A leucine on a loop of the target, an RHS Repeat protein from Lentisphaerae bacterium ADurb.Bin242, offers a hydrophobic foothold in a site that also takes in short stretches of strand and an acidic loop. The binder is a nanobody of 112 residues. Every structure here is computed, and each reported effect rests on a prediction of interface quality, not on a measurement.

Target sequence, possibly one domain of the protein: MNWQMANPNYRKPNLGEDVSECMWTNRRAWRVTAVDADGKGATLTRYTPKYIDKAYGDESYEYDDADGNPLLDERQTMHIRYKYKSWRTDSGRKIDLAWGRRDEYRDPSF

Starting binder sequence: EVQLVESGGGLVQAGGSLRLSCVASGITISRSLMAWYRQPPGNERDWVATILRDFTNYADSVKGRFTVSRDNAKNTLYLQMNSLEPEDTATYYCWDVNRDIWGQGTLVTVSS

In silico complex, binder last:
Amino acid sequence: MNWQMANPNYRKPNLGEDVSECMWTNRRAWRVTAVDADGKGATLTRYTPKYIDKAYGDESYEYDDADGNPLLDERQTMHIRYKYKSWRTDSGRKIDLAWGRRDEYRDPSF
Amino acid sequence: EVQLVESGGGLVQAGGSLRLSCVASGITISRSLMAWYRQPPGNERDWVATILRDFTNYADSVKGRFTVSRDNAKNTLYLQMNSLEPEDTATYYCWDVNRDIWGQGTLVTVSS
């Protein structure tokens, strides 16, 4: 059995890859801005997408500026590691990720 | 035409220093996620450093020896490499990660 089959939630983080943090009522978009040498960790940088008051879905946000650069806040970072068959923050909190997606969704009742 | 062009590579003795340049044309790199990668002979490309505005990150193997920086007025990315070791021998590439544009590379050879 190779390591990948024993670790089904693992995938190697790639620089510049988008990833969505999946929570019960919210999604937060992040981008991989640094990678760990062993391929089992990454630093994520938070998107601060521009909210557009549309009535519809995750297309309520603009993720890029007018020049096509992702709207990132380099001061908001999170380091993640693959451990115990899951992705986790440095505090040990399990974090649910959808790789290859930038989905920002906030409960509008706030 | 959109281009990234690296320069500054060459032969250097161990313990020496080099500064690599990556000049961008046809795009503005000041707000882009930019990276340096290196490809040792016969190996895959390895991440070296990332810069986003003033935020920087480094691979453990180069931390404390290499410094990435950017001159926005010259639309140029730099990699200052100090205390070079033979293991740093590689072709060095700059990458505009947002636009997925690579330079052609510049060869650095570190002799013992």

Residues are numbered sequentially along each chain, without an antibody numbering scheme. All mutations are in the binder, and each mutant is built on and compared with the baseline, the best design up to that point.

V97I lengthens a CDR3 valine that rests against the target's loop leucine, Leu15. With this mutation, the modelled complex seems much more loosely bound. No reliable binding arrangement emerges, so no contacts can be assigned to the isoleucine. One possibility is that the space beside Leu15 poorly accommodates an extra carbon.

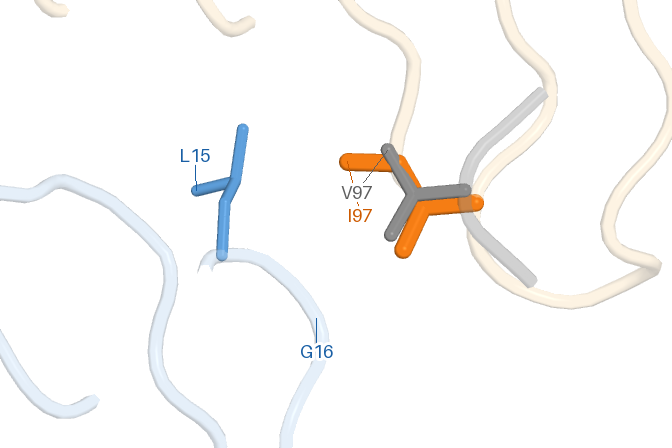
V97I beside target Leu15 and Gly16, with the old side chain in gray, the new one in orange and the target's residues in blue. Only one of the repeated predictions is pictured each time, with dashes for its possible hydrogen bonds; only those that persist from model to model count as bonds in the text.

S32A removes the hydroxyl from a CDR1 serine that only grazes target Asn69. Carrying it, the binder is essentially unchanged in predicted binding, and the baseline stands. The alanine grazes Asn69 too. Elsewhere, binder Thr50 settles against target Thr33, while binder Arg31 stops packing against Asn69. The hydroxyl appears to contribute little.

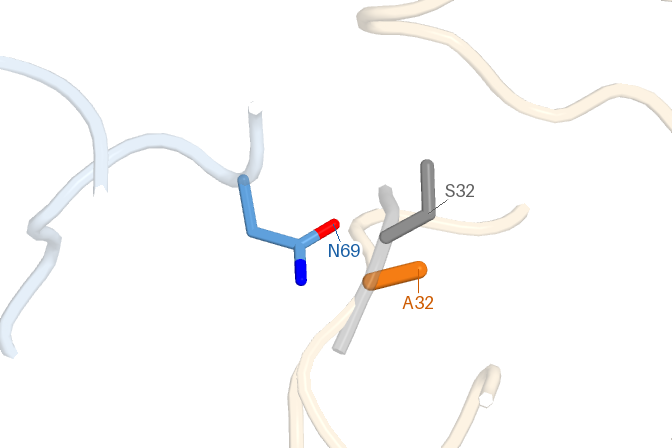
S32A beside target Asn69.

F55A trims a CDR2 phenylalanine that lies against target Glu74 and Thr77. Given this mutation, the binder will likely bind the target much better, and the mutant becomes the baseline. Ala55 keeps the contact with Glu74 and gives up Thr77. A bulky, nonpolar ring may be a poor neighbor for a carboxylate, and a methyl group could let CDR2 sit more comfortably, although the contacts alone do not account for the gain.

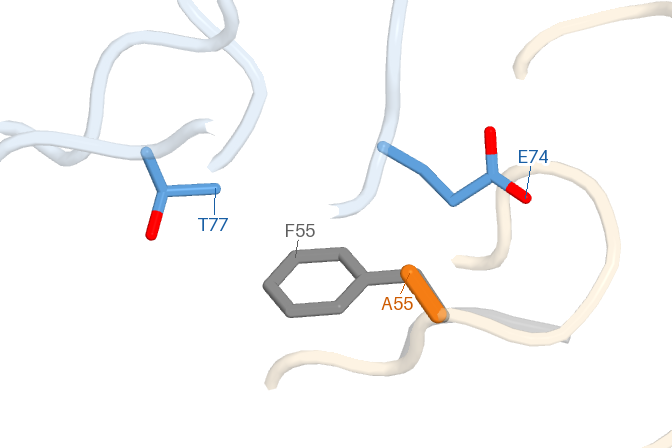
F55A beside target Glu74 and Thr77.

The next mutant combines S32D and L33T in CDR1 with L52V and R53Y in CDR2. Ser32 skims target Asn69, Leu33 lies on target Thr33, and Leu52 on target Leu72 and Glu74. Arg53 hydrogen-bonds to the backbone of Leu72, and both packs against Glu74 and forms a salt bridge with it. Carrying these mutations, the binder is predicted to bind far worse than the baseline. Its placement on the target is uncertain. Shortening both leucines and making the charge more negative near an acidic loop could each contribute.

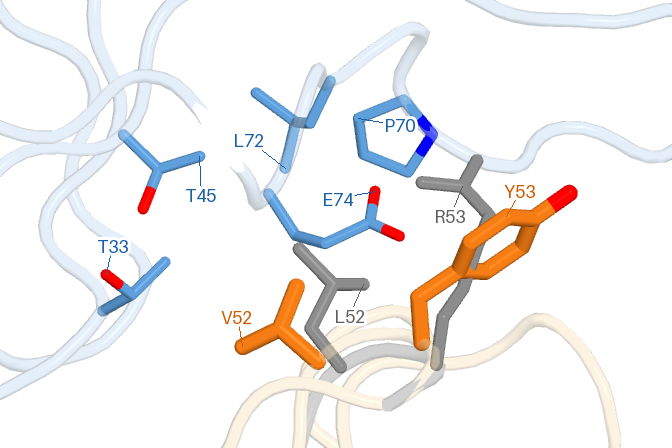
R53Y and L52V, laid onto the earlier design's pose, with target Thr33, Thr45, Pro70, Leu72 and Glu74.

V97I is now made in the Ala55 background, where the valine still touches target Leu15. With it, the modelled complex seems more loosely bound. This time the binder has a defined position, with Ile97 against Leu15 and framework Trp47 also reaching that leucine. Added contact thus need not mean a better fit, and the results in both backgrounds suggest that valine is the more suitable size.

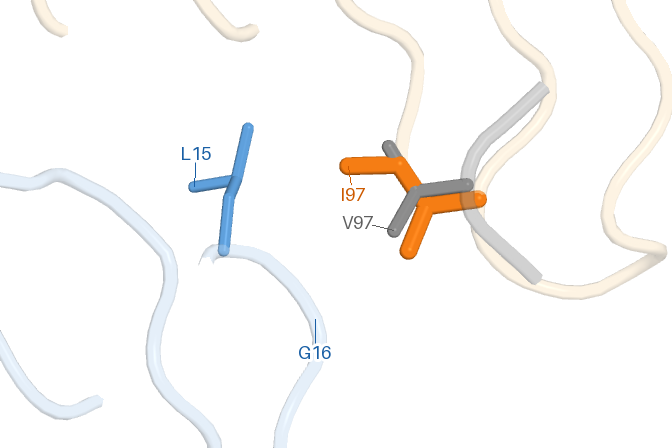
V97I in the Ala55 background, beside target Leu15 and Gly16.

L33S puts a small polar residue in place of the CDR1 leucine that covers Thr33 on a target strand. Relative to the baseline, the binder is severely impaired in predicted binding, and it finds no dependable position. Serine probably cannot supply the nonpolar surface that leucine lays over the threonine.

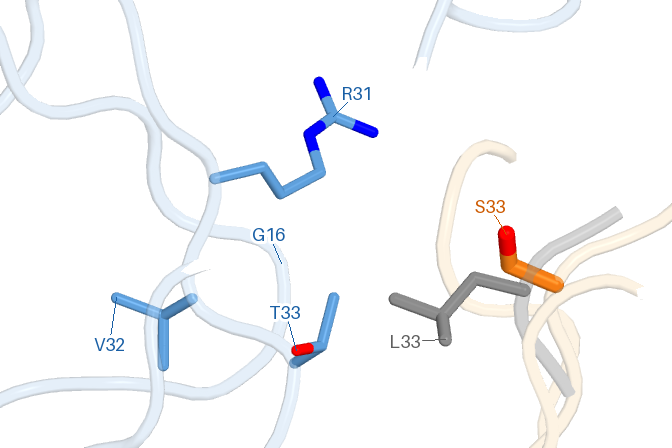
L33S, laid onto the earlier design's pose, with target Gly16, Arg31, Val32 and Thr33.

R31F, A35D, R53V and R99T are made together. In CDR1, Arg31 forms a salt bridge with target Asp65 and leans on Asn69, while Ala35 just reaches target Leu15. Arg53 holds target Leu72 and Glu74, and Arg99 in CDR3 brushes target Asp67 and Asn69. Given this set, the binder will likely bind much worse. The complex is too uncertain to yield contacts. Removing three arginines and adding an aspartate plausibly spoils the charge match with the acidic loop, but no single mutation can be blamed.

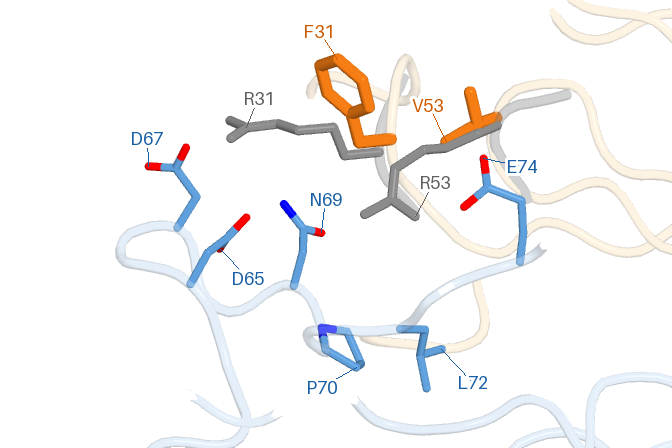
R31F and R53V, laid onto the earlier design's pose, with target Asp65, Asp67, Asn69, Pro70, Leu72 and Glu74.

L52G removes the CDR2 side chain that nestles against target Leu72 and Glu74. Carrying it, the binder is expected to bind far worse than the baseline, and no clear binding mode remains. Glycine presumably leaves a gap against Leu72 and the aliphatic part of Glu74, and may also make CDR2 more flexible.

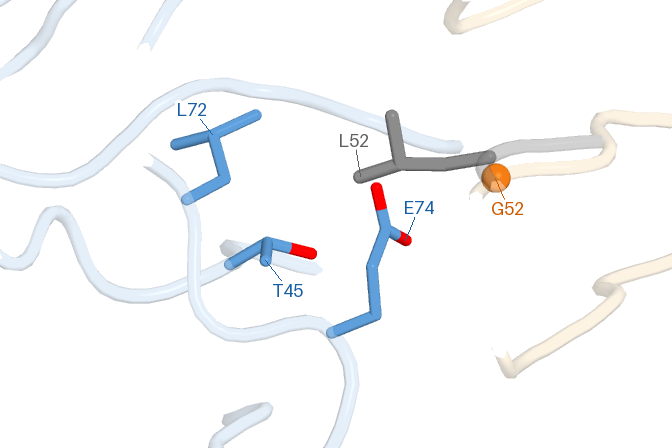
L52G beside target Thr45, Leu72 and Glu74.

Another mutant carries R31V, L52N, D54H and W95V. Binder Arg31 pairs with target Asp65 and touches Asn69, and Leu52 meets Leu72 and Glu74. Asp54 in CDR2 lies at the fringe of Glu74, and Trp95 in CDR3 packs against target Leu15. With these mutations, the modelled complex seems far more loosely bound, without a settled orientation. A polar amide at position 52 and a much smaller side chain at 95 could weaken both hydrophobic patches, though their effects cannot be separated from the rest.

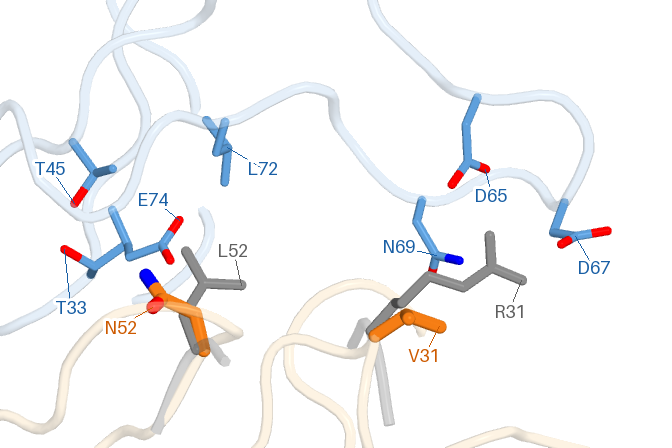
L52N and R31V, laid onto the earlier design's pose, with target Thr33, Thr45, Asp65, Asp67, Asn69, Leu72 and Glu74.

S32H, L33I, L52F and N57S alter CDR1 and CDR2 together. Ser32 is in marginal contact with target Asn69, Leu33 covers target Thr33, Leu52 adjoins Leu72 and Glu74, and Asn57 rests on target Ala34. Carrying the four, the binder is greatly impaired in predicted binding, and its position is unresolved. Both leucines are replaced by hydrophobic residues, so shape may matter as well as hydrophobicity, but the mutations at 32 and 57 could also be responsible.

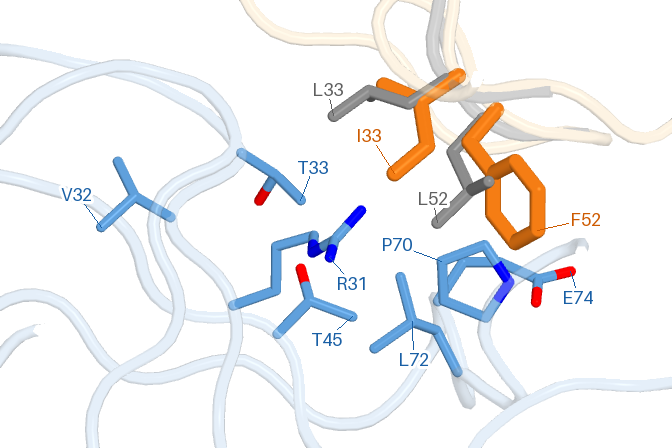
L52F and L33I, laid onto the earlier design's pose, with target Arg31, Val32, Thr33, Thr45, Pro70, Leu72 and Glu74.

T50K replaces a CDR2 threonine that packs against target Thr33 and hydrogen-bonds to its backbone. Given the lysine, the binder will likely bind much worse. No trustworthy complex is obtained. A short hydroxyl-bearing side chain suits a close approach to a strand, whereas a long, charged one probably lacks both the room and the geometry for that bond.

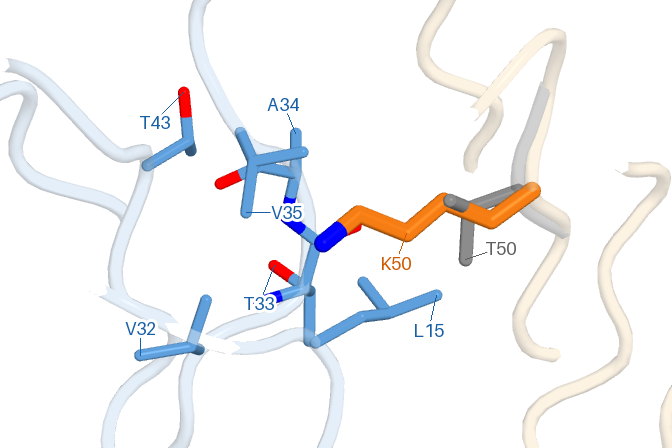
T50K, laid onto the earlier design's pose, with target Leu15, Val32, Thr33, Ala34, Val35 and Thr43.

R99S shortens the CDR3 arginine that lightly touches target Asp67 and Asn69. Carrying it, the binder is predicted to bind worse than the baseline. Ser99 makes no lasting contact with the target, although binder Asn98 gains a hydrogen bond to Asn69. The arginine may help through its reach and its positive charge near Asp67, even with little direct contact.

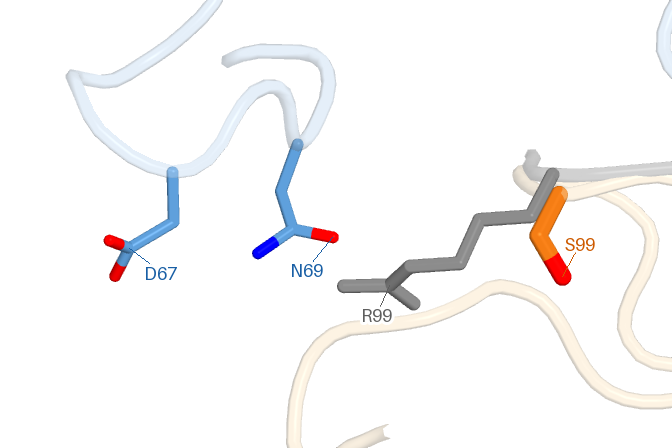
R99S beside target Asp67 and Asn69.

L52R introduces a positive charge where the leucine meets target Leu72 and Glu74. With this mutation, the modelled complex seems much more loosely bound, and the binder cannot be placed with confidence. A nearby glutamate is apparently not enough to make arginine suitable. Together with L52G, this suggests that the position needs a compact nonpolar side chain that fills the space.

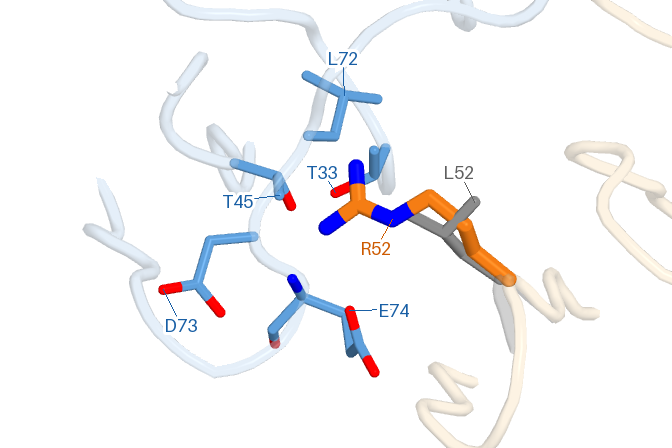
L52R, laid onto the earlier design's pose, with target Thr33, Thr45, Leu72, Asp73 and Glu74.

R53Y, made alone, replaces the arginine that bridges to target Glu74 and bonds to the backbone of Leu72. Relative to the baseline, the binder is heavily impaired in predicted binding, with no well-defined pose. Tyrosine can pack and donate a hydrogen bond, but it cannot form a salt bridge, which is a likely cause. This mutation alone could account for the result of the earlier combination containing it.

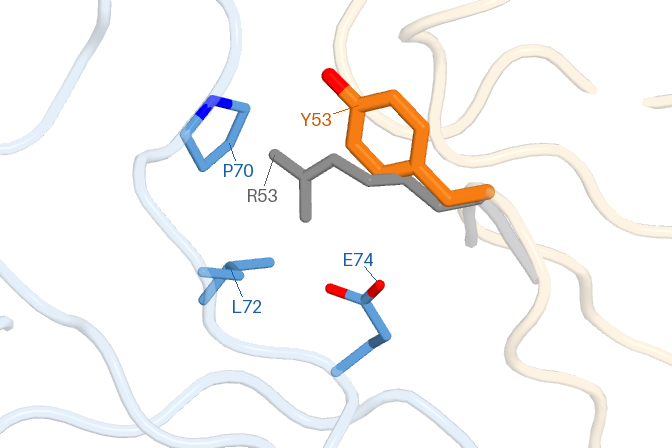
R53Y, laid onto the earlier design's pose, with target Pro70, Leu72 and Glu74.

W95R exchanges the CDR3 tryptophan lying against target Leu15 for arginine. Given this mutation, the binder will likely bind far worse. No convincing arrangement is found. Arginine is also large, but it would bring a charge to the leucine in place of a broad aromatic face, so bulk alone seems insufficient.

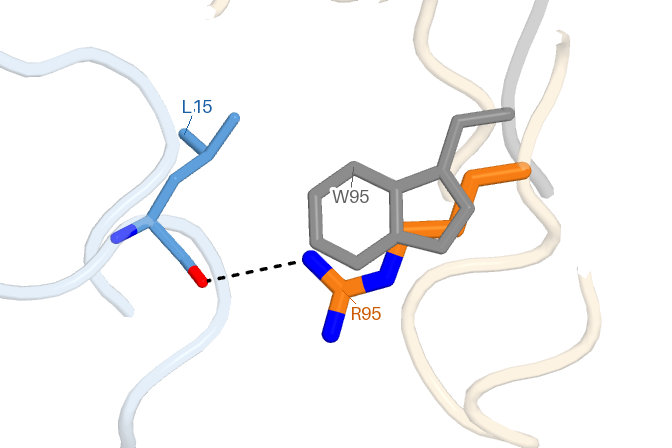
W95R beside target Leu15.

R31P, D54S, W95F and N98I span all three CDRs. Binder Arg31 engages target Asp65 and Asn69, Asp54 grazes Glu74, and Trp95 lies against Leu15. Asn98 hydrogen-bonds to the target's own Arg31 and rests on Pro70. Carrying these mutations, the binder is predicted to bind better than the baseline, and all four are carried forward. Pro31 keeps the Asn69 contact without the salt bridge, Ser54 still grazes Glu74, and Phe95 has no steady hold on the target. Ile98 stays on Pro70 without the hydrogen bond, while binder Arg99 gains one to the backbone of Asp67. Proline may stiffen CDR1, serine may relieve repulsion from Glu74, and isoleucine may better suit the Pro70 ring, but none can be credited individually.

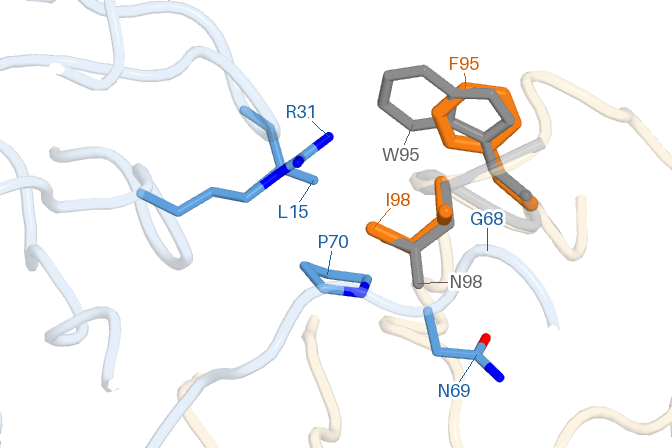
N98I and W95F with target Leu15, Arg31, Gly68, Asn69 and Pro70.

F95W returns tryptophan to the position where phenylalanine makes no steady target contact. With it, the modelled complex seems more tightly bound, and this mutant becomes the baseline. Trp95 again packs against target Leu15, and binder Thr50 gains packing against target Thr33. The larger ring system probably spans a gap that phenylalanine leaves open. This also suggests that the preceding gain came from among the other three mutations, in spite of W95F.

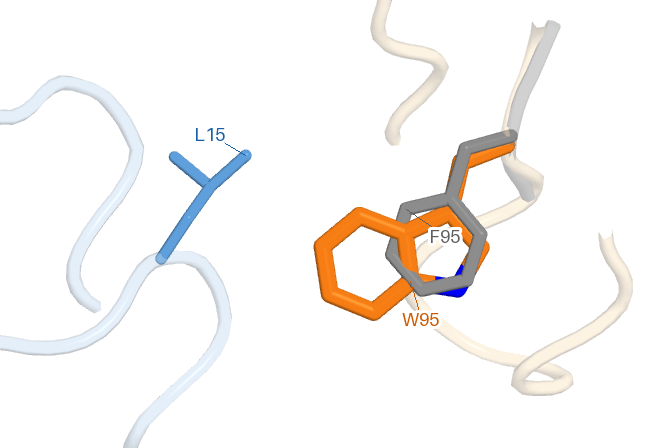
F95W beside target Leu15.

This design is the best overall and differs from the start by R31P, D54S, F55A and N98I. It is predicted to bind far better than the starting binder, through a confidently modelled interface in which binder Arg99 hydrogen-bonds to target Asn69.

Final binder sequence: EVQLVESGGGLVQAGGSLRLSCVASGITISPSLMAWYRQPPGNERDWVATILRSATNYADSVKGRFTVSRDNAKNTLYLQMNSLEPEDTATYYCWDVIRDIWGQGTLVTVSS

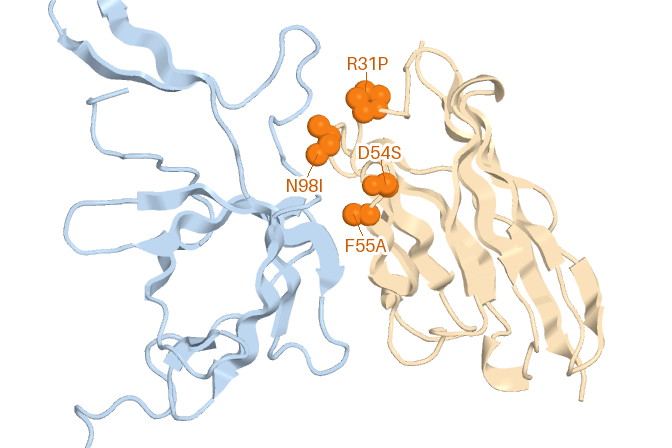
The whole final complex, with the target in pale blue, the binder in pale orange and the side chains that differ from the start as orange spheres.

Against this target, the predictions favor a fitted hydrophobic cover for Leu15, with tryptophan at binder position 95 and valine at 97, alongside framework Tyr37. On the target's strand, they favor binder Leu33 over Thr33 and a short hydrogen-bonding Thr50 at its backbone. Binder Trp47 and Asn57 also touch this strand, but neither they nor Tyr37 are varied alone. Around target Leu72 and Glu74, the preference is for leucine at 52, arginine at 53 and a small residue at 55. Arginine at 99 is favored near target Asp67 and Asn69, while Pro31, Ser54 and Ile98 are supported only as a group, and position 32 accepts serine or alanine. The predictions disfavor long charged side chains at 50, 52 and 95, stripping back the side chains at 33 and 52, extra bulk at 55 and 97, and loss of the arginine that pairs with target Glu74.